# Editing a minibinder against UPF0125 protein UNDYM_2776

The target is UPF0125 protein UNDYM_2776 from Undibacterium.

Target sequence: MVEQINMIVQVCYAGLDRTSLLDVQVPLYATVLQVIQQSGIVQAHPEIDVSVLKVGVFGKLKALDSQLHAGDRIEIYRPLVADPMEARRRRAKKQAET

Starting binder sequence: SPYEYVGPIYEEVEQMEEEGAPPPAIRLMIEMIKDNIERKRKEAEDPEVSEEEKEEKRIAIYYLNRFLKILEELLRRAQ

Computed backbone of the complex, before any changes:
């Protein structure tokens, strides 16, 4: 008999209208995308668009096909501002702070 | 530069600082940063981690603590 080994990871999103911090039980070697889809967090936050999603684990950006380890927390970052001028201004300000 | 160490978190904090955020979002960000600091602190004490990696984690902790101060002030003003 072969048992599937699972782990617990978290996924969170600090939305302006509501926030989520969810525990997700997934198989070992689950990817970032698999956890996000299984968690229900995208359904809870309609502004999240998986085609342009930025995520990290403890502050480091991760590709959606990255594998997770037990105890990891996926951080979904809010969508970028749609105004290109605003986005450029933020990048210029941040570069000036180096 | 905070971008080199904790760029995505810095972008979130700066966006909250510029646009404001409701207390629940600020509180979650504070929790995320506190957990990140604790994890990095433990990793920086691991003898299996190179001294260069330990220094990078200490620098990240420095910036994360500064972000906490910003967020705690924002939370205080938003309540």
């Amino acid at each position: 008999m072969v048992e599937q080994i699972n782990m617990i990871v978290q996924v969170c999103y600090a939305g302006l209208d509501r926030t989520s911090l969810l525990d997700v039980q997934v198989p070992l070697y689950a990817t970032v995308l698999q956890v996000i889809q299984q968690s229900g967090i995208v359904q809870a936050h309609p502004e999240i668009d998986v085609s342009v999603l930025k995520v990290g684990v403890f502050g480091k950006l991760k590709a959606l096909d990255s594998q997770l380890h037990a105890g990891d927390r996926i951080e979904i970052y809010r969508p970028l501002v749609a105004d290109p001028m605003e986005a450029r201004r933020r990048r210029a300000k941040k570069q000036a702070e180096t | 530069s905070p971008y080199e160490y904790v760029g995505p978190i810095y972008e979130e904090v700066e966006q909250m600082e510029e646009e404001g955020a409701p207390p629940p979002a600020i509180r979650l960000m504070i929790e995320m940063i506190k957990d990140n600091i604790e994890r990095k602190r433990k990793e920086a004490e691991d003898p299996e981690v190179s001294e260069e990696e330990k220094e990078e984690k200490r620098i990240a902790i420095y910036y994360l603590n500064r972000f906490l101060k910003i967020l705690e002030e924002l939370l205080r003003r938003a309540q």

All structures, and all judgments of whether an edit helps, harms or preserves binding, are computed rather than measured.

## 1. I9H and E19Q

The I9H and E19Q substitutions are predicted to reduce affinity sharply relative to the starting design, the first baseline. In the binder's first helix, Ile9 rests against target Gly59, while Glu19 only grazes target Arg78 and Val81. The variant has no reliable bound pose. A polar histidine may fit the glycine backbone less well than isoleucine does, but the two edits cannot be separated.

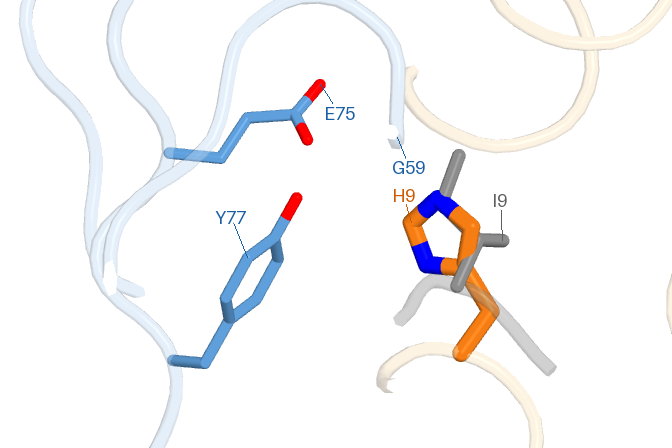
I9H near target Gly59, Glu75 and Tyr77, with the old side chain gray, the new one orange and target residues blue. Each close-up shows one of several predicted models, with close polar atoms joined by dashes; only those that persist from model to model count as bonds in the text.

## 2. E12Y and E18D

For E12Y and E18D, the model gives greatly impaired binding. In the baseline's first helix, Glu12 lies against target Tyr77 and hydrogen-bonds to the Arg78 backbone, while binder Glu18 forms a salt bridge with target Arg90. The variant cannot be placed with confidence. Tyrosine may be too bulky to preserve the hydrogen bond, and aspartate shortens the reach toward Arg90.

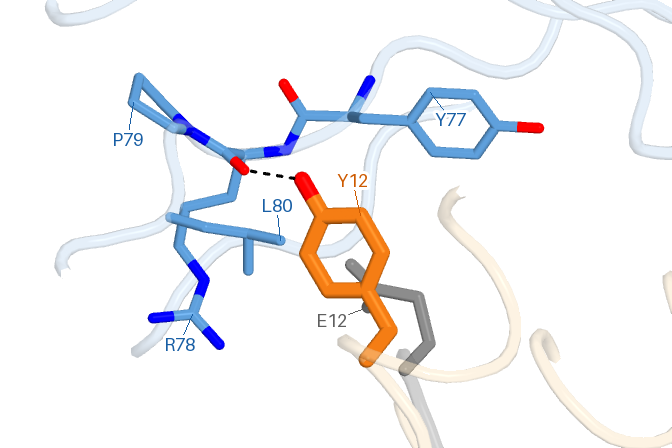
E12Y beside target Tyr77, Arg78, Pro79 and Leu80.

## 3. E19D and P22T

With E19D and P22T, the resulting binder is predicted to be looser than the baseline. Binder Asp19 loses the glutamate's faint contacts. In the following loop, Pro22 sits against target Leu16, whereas Thr22 hardly reaches it, and binder Ala25 also parts from target Ala14. Proline's rigid ring may help hold this end of the binder against the nonpolar patch.

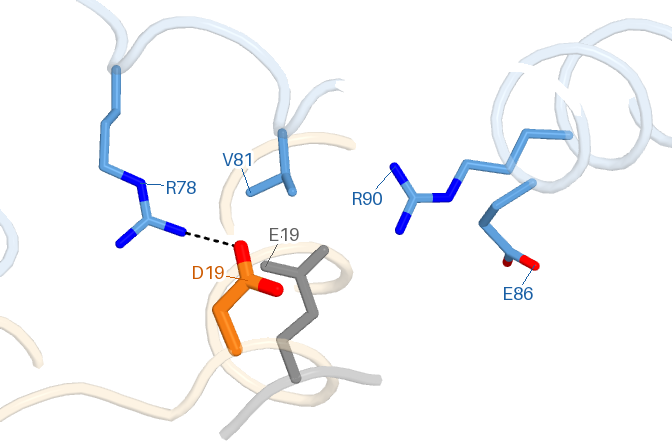
E19D with target Arg78, Val81, Glu86 and Arg90.

## 4. A25M and L28P

There is reason to expect that A25M and L28P make binding much weaker. In the binder's second helix, Ala25 meets target Ala14, and Leu28 covers target Ala14, Thr19 and Leu21. No dependable pose emerges for the variant. Proline removes the leucine's nonpolar reach and tends to break helices, a plausible cause, although methionine could also crowd the site.

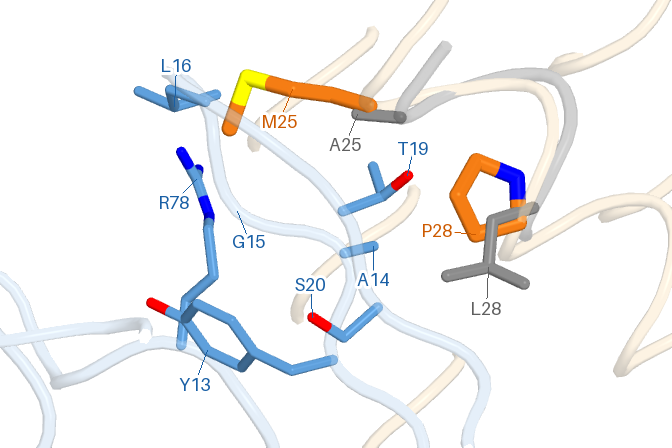
L28P and A25M, overlaid on the earlier design's pose, near target Ala14, Leu16 and Thr19.

## 5. Y10N and E31N

Per the model, Y10N and E31N probably impair recognition of the target severely. Binder Tyr10 lies along target Lys94 in the baseline, and binder Glu31 brushes target Leu21 and Arg73. Asparagine offers far less packing surface than tyrosine and is a poor helix former. Placing one in each of two helices may unsettle them, but the variant's pose is too uncertain to tell.

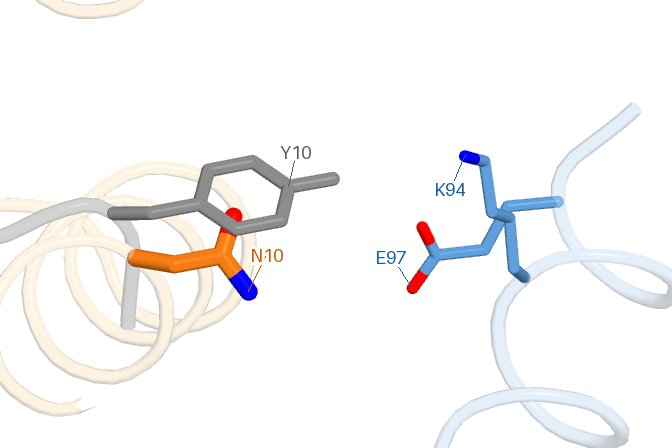
Y10N near target Lys94 and Glu97.

## 6. Q15M and A25V

The model indicates that Q15M and A25V probably lower affinity a great deal. In the baseline, binder Gln15 leans on target Arg78 and binder Ala25 on target Ala14; the variant has no trustworthy pose. Valine branches close to the backbone and suits a helix less well than alanine, which may contribute, but methionine's share is unknown.

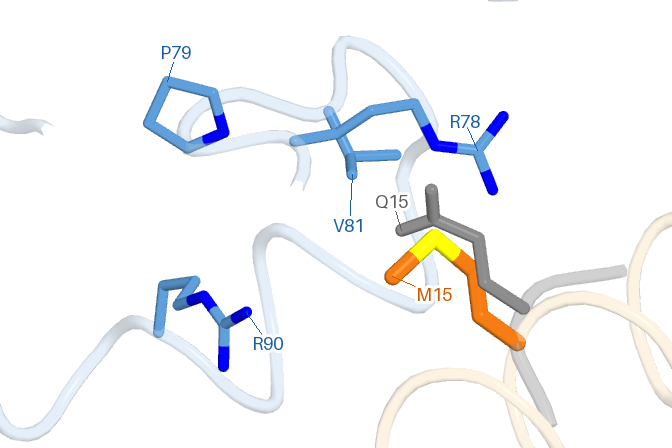
Q15M with target Arg78, Pro79, Val81 and Arg90.

## 7. E12Q and Q15L

The E12Q and Q15L substitutions greatly enhance predicted affinity. Binder Gln12 keeps the glutamate's contact with target Tyr77 and its hydrogen bond to the Arg78 backbone. Binder Leu15 lies against Arg78, as Gln15 does in the starting design.

The partners are unchanged, so the explanation must be inferred. A neutral amide costs less to withdraw from water than a carboxylate, and leucine suits the hydrocarbon stem of arginine. Either could account for the gain. Both edits enter the baseline.

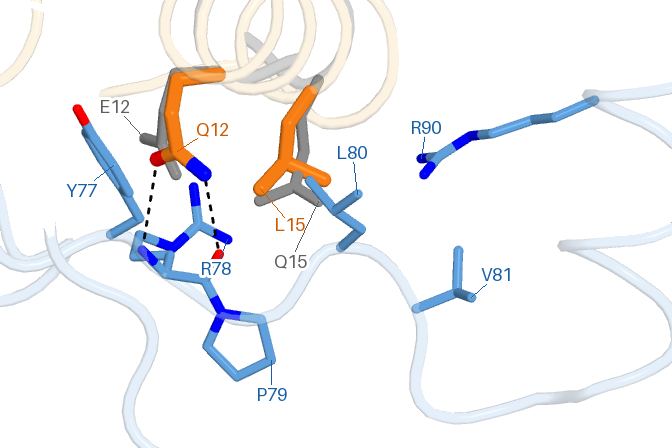
Q15L and E12Q beside target Tyr77, Arg78, Pro79 and Leu80.

## 8. A25V and Y62F

For A25V and Y62F, the model gives impaired binding. Binder Val25 reaches target Asp17 and Thr19 as well as Ala14, while binder Pro22 shifts from target Leu16 to Asp17. Position 62, in the binder's third helix, makes no lasting target contact before or after. The larger valine may push the loop off its nonpolar partner, though an effect of Phe62 on the fold is possible.

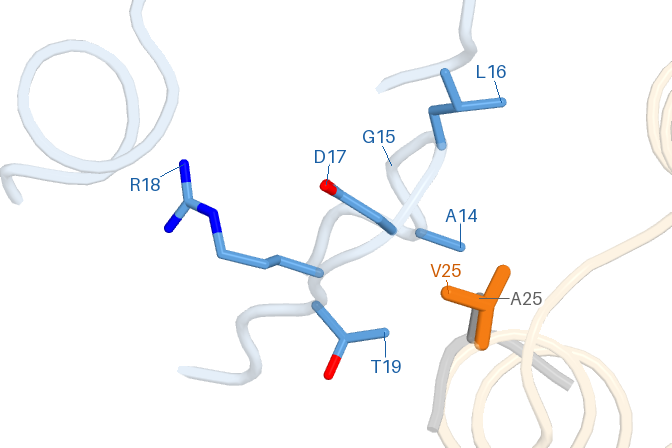
A25V among target Ala14, Leu16, Asp17 and Thr19.

## 9. E18R and R39H

With E18R and R39H, the resulting binder is predicted to be tighter than the baseline. Binder Glu18 pairs with target Arg90 but also sits near the like-charged Glu86. Arg18 instead hydrogen-bonds to the backbone of target Leu80. Binder His39 keeps the arginine's contact with target Phe58 but gives up its salt bridge to Asp72, and binder Leu28 gains contact with target Cys12.

Relief of charge repulsion may help outweigh the lost salt bridges. Both edits are carried forward.

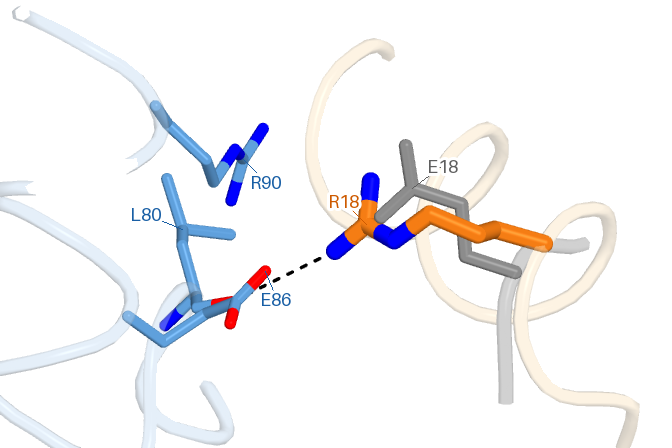
E18R with target Leu80, Glu86 and Arg90.

## 10. L28I and N36S

L28I and N36S are expected to make binding much weaker. Binder Leu28 spans target Cys12, Ala14, Thr19 and Leu21, whereas Ile28 retains only Ala14 and Thr19. Binder Ser36 preserves the asparagine's packing and backbone hydrogen bond with target Phe58. The visible loss is thus at position 28, suggesting that side-chain shape matters on these strands, although serine may share the responsibility.

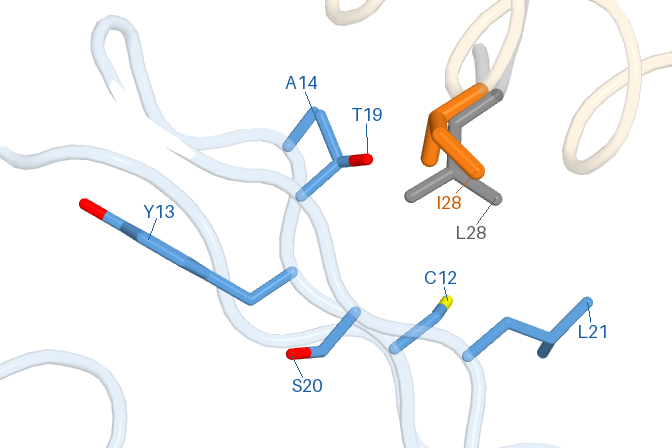
L28I against target Cys12, Ala14, Thr19 and Leu21.

## 11. P24H and H39I

Per the model, P24H and H39I probably leave recognition about the same. Binder His24 settles against target Thr19, which Pro24 only skims, and binder Ile39 takes over the histidine's contact with target Phe58. That ring appears to accept differently shaped neighbours, and the added contact brings no evident net gain. Neither edit is kept.

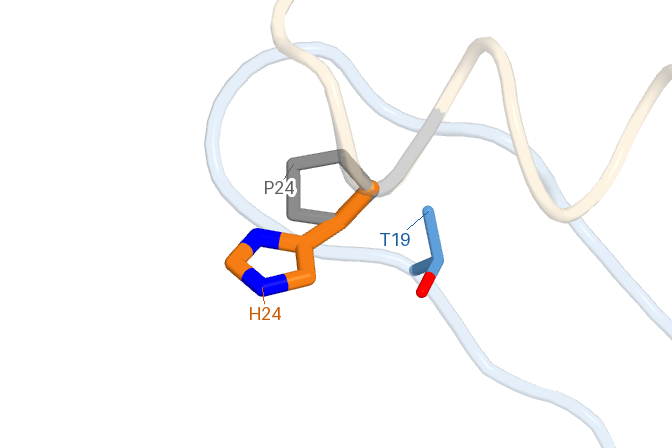
P24H beside target Thr19, with the old binder overlaid on the new pose.

## 12. E31F and K40Y

According to the model, E31F and K40Y probably boost affinity. Binder position 31 trades a salt bridge with target Arg73 for a phenyl ring against target Leu21. Binder Tyr40, like the lysine, hydrogen-bonds to the backbone of target Phe58. Elsewhere, binder Tyr5 gains contact with target Lys60, and binder Met32 gains packing and a backbone hydrogen bond with Arg73. Binder Leu28 leaves target Cys12, and binder Asn36 loses its hydrogen bond to Phe58.

Covering the nonpolar Leu21 is a plausible benefit, though neither edit is tested alone. Both join the baseline.

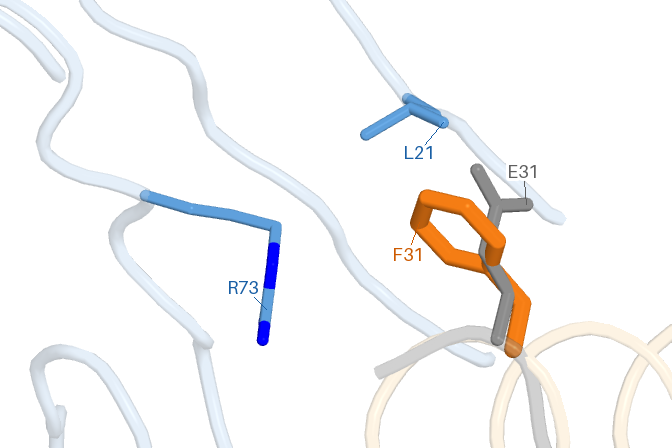
E31F with target Leu21 and Arg73.

## 13. I9S and N36Q

The I9S and N36Q substitutions reduce computed affinity sharply. In the baseline, binder Ile9 touches target Gly59, and binder Asn36 lies against target Phe58 while hydrogen-bonding to Arg73. The variant yields no credible pose. Serine removes nonpolar bulk and glutamine moves the amide outward, so either could spoil the fit around this target loop.

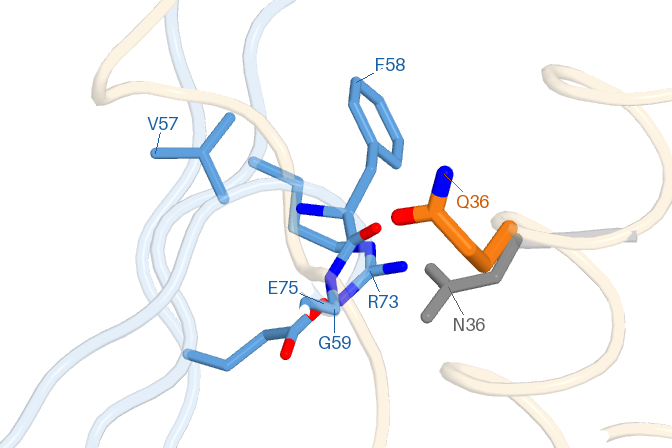
N36Q, overlaid on the earlier design's pose, near target Phe58, Gly59, Arg73 and Glu75.

## 14. E4Y and A25W

For E4Y and A25W, the modelled outcome is impaired binding. Binder Glu4 forms a salt bridge with target Lys60, whereas Tyr4 finds no stable partner. Binder Trp25 keeps target Ala14 and extends to Arg78, which loses its contacts with binder Leu15 and Glu19. Binder Tyr5 also leaves Lys60. New contacts with target Leu80 and Cys12 apparently do not compensate; the large indole may displace better partners of Arg78.

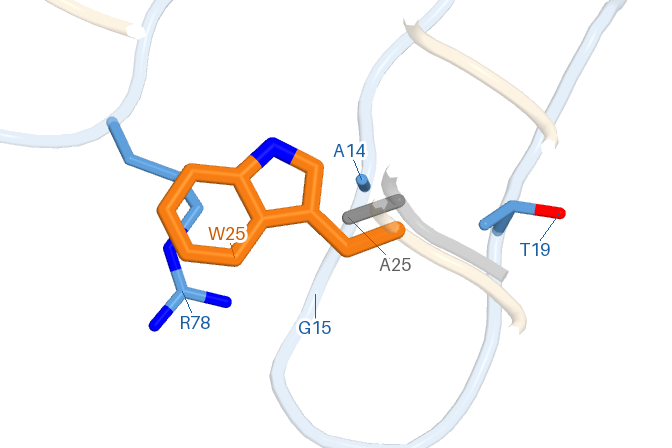
A25W among target Ala14, Gly15, Thr19 and Arg78.

## 15. Q12D and L15F

With Q12D and L15F, the binder is predicted to hold the target more loosely than the baseline does. Binder Asp12 forms a salt bridge with target Arg78 but loses the glutamine's backbone hydrogen bond and Tyr77 contact. Binder Phe15 keeps Arg78 and adds target Leu16. Meanwhile, binder Tyr5, Ile9 and Glu19 lose their links to target Lys60, Gly59 and Arg78, respectively. The shorter acid, the larger ring or both may unseat the first helix.

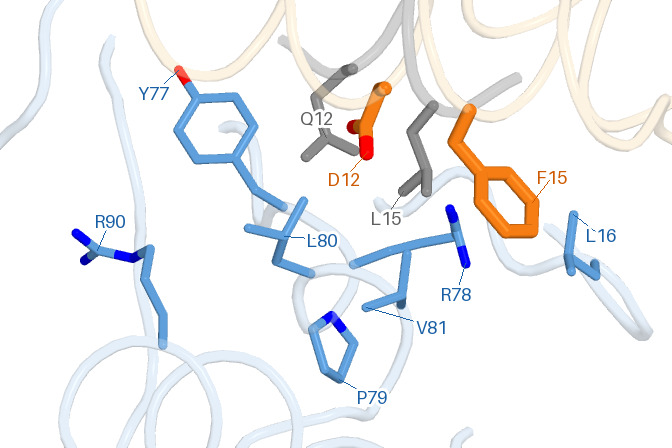
L15F and Q12D near target Leu16, Tyr77, Arg78 and Leu80.

## 16. A21I and F31L

There is reason to expect that A21I and F31L make binding weaker. In the binder's loop, Ile21 remains, like alanine, at the fringe of target Leu16, and it only brushes Arg78. Binder Leu31 scarcely reaches target Leu21, against which Phe31 rests. This suggests that position 31 needs the ring's reach as well as its nonpolar character.

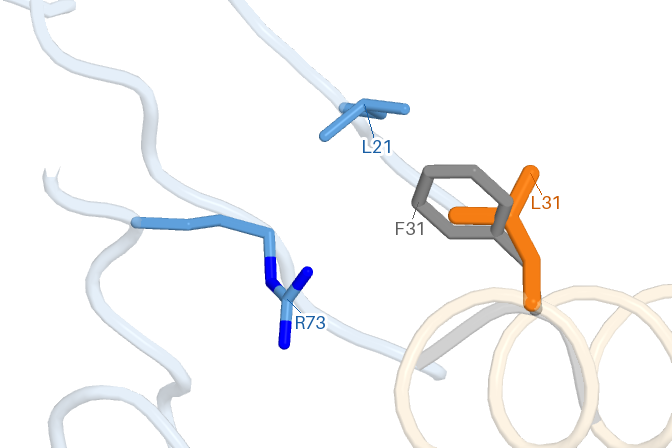
F31L with target Leu21 and Arg73.

## 17. E11K and A21G

Per the model, E11K and A21G probably leave recognition essentially intact. Binder Lys11 loses the glutamate's salt bridge to target Lys54 but still lies against Leu80. Binder Gly21, like alanine, only skims target Leu16. The salt bridge seems dispensable, unless the edits offset each other. The baseline is unchanged.

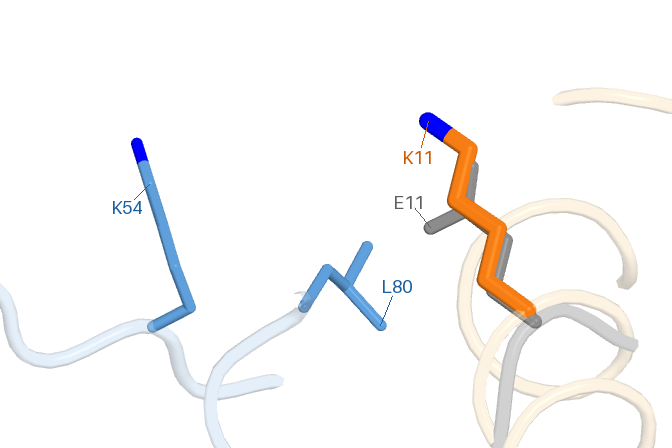
E11K beside target Lys54 and Leu80.

## 18. A21V and P22N

The model suggests that A21V and P22N probably lower affinity. Binder Val21 loses the alanine's marginal contact with target Leu16. Binder Asn22 keeps the proline's contact with Leu16 and adds a hydrogen bond to its backbone. These contacts do not explain the decline; a less rigid loop is one possibility.

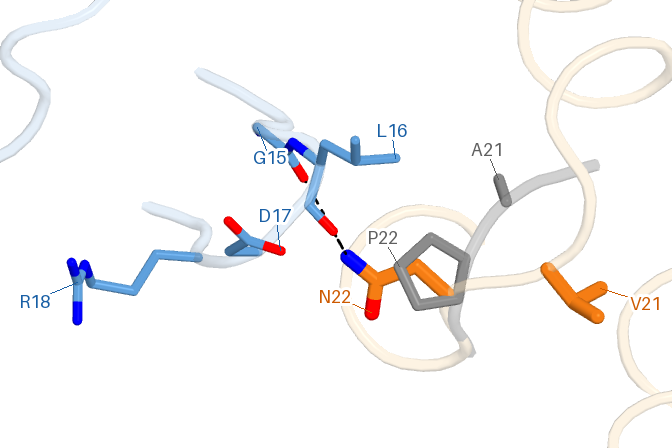
P22N and A21V near target Gly15, Leu16, Asp17 and Arg18.

## The final design

The best design is variant 12, which carries E12Q, Q15L, E18R, E31F, R39H and K40Y and is predicted to bind far better than the start.

Final binder sequence: SPYEYVGPIYEQVELMEREGAPPPAIRLMIFMIKDNIEHYRKEAEDPEVSEEEKEEKRIAIYYLNRFLKILEELLRRAQ

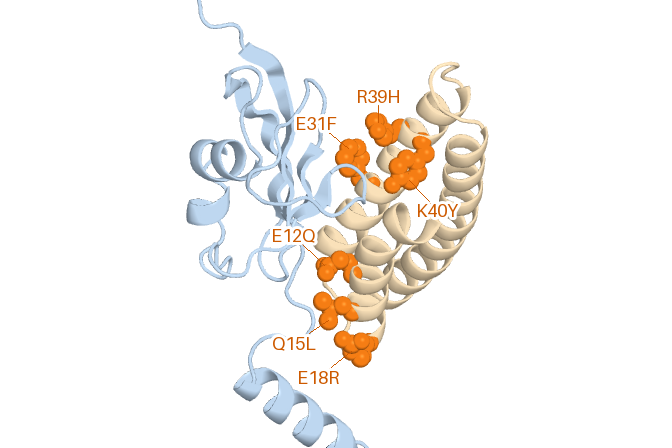
The whole final complex, with the target pale blue, the binder pale orange and side chains that differ from the start as orange spheres.

## What this target wants from a binder

The predictions favor an interface carried by two helices and their connecting loop. Because the edits come in pairs, preferences at single positions remain inferences.

On the binder's first helix, they favor a neutral amide at position 12, long enough to reach target Tyr77 and the Arg78 backbone, together with leucine at 15 against Arg78. Nonpolar Pro8 and Ile9 cover target Leu61, Tyr77 and Gly59. Arginine is favored over an acid at binder position 18, although it holds no steady contact in the final complex.

In the binder's loop and second helix, the predictions favor rigid Pro22 on target Leu16, small Ala25 on Ala14, Leu28 on Ala14 and Thr19, and aromatic Phe31 on Leu21. Binder Met32, Asp35 and Asn36 surround target Arg73 with packing, opposite charge and hydrogen bonds, while binder Asn36, His39 and Tyr40 engage target Phe58. Binder positions 11, 24 and 39 appear more tolerant.

The predictions disfavor enlarging binder Ala21 or Ala25, replacing Pro22 or Leu28, making Ile9 polar, resizing the side chain at 12 or 36, and shrinking Phe31. Overall, they appear to reward a close fit of shape more consistently than an extra salt bridge or added bulk.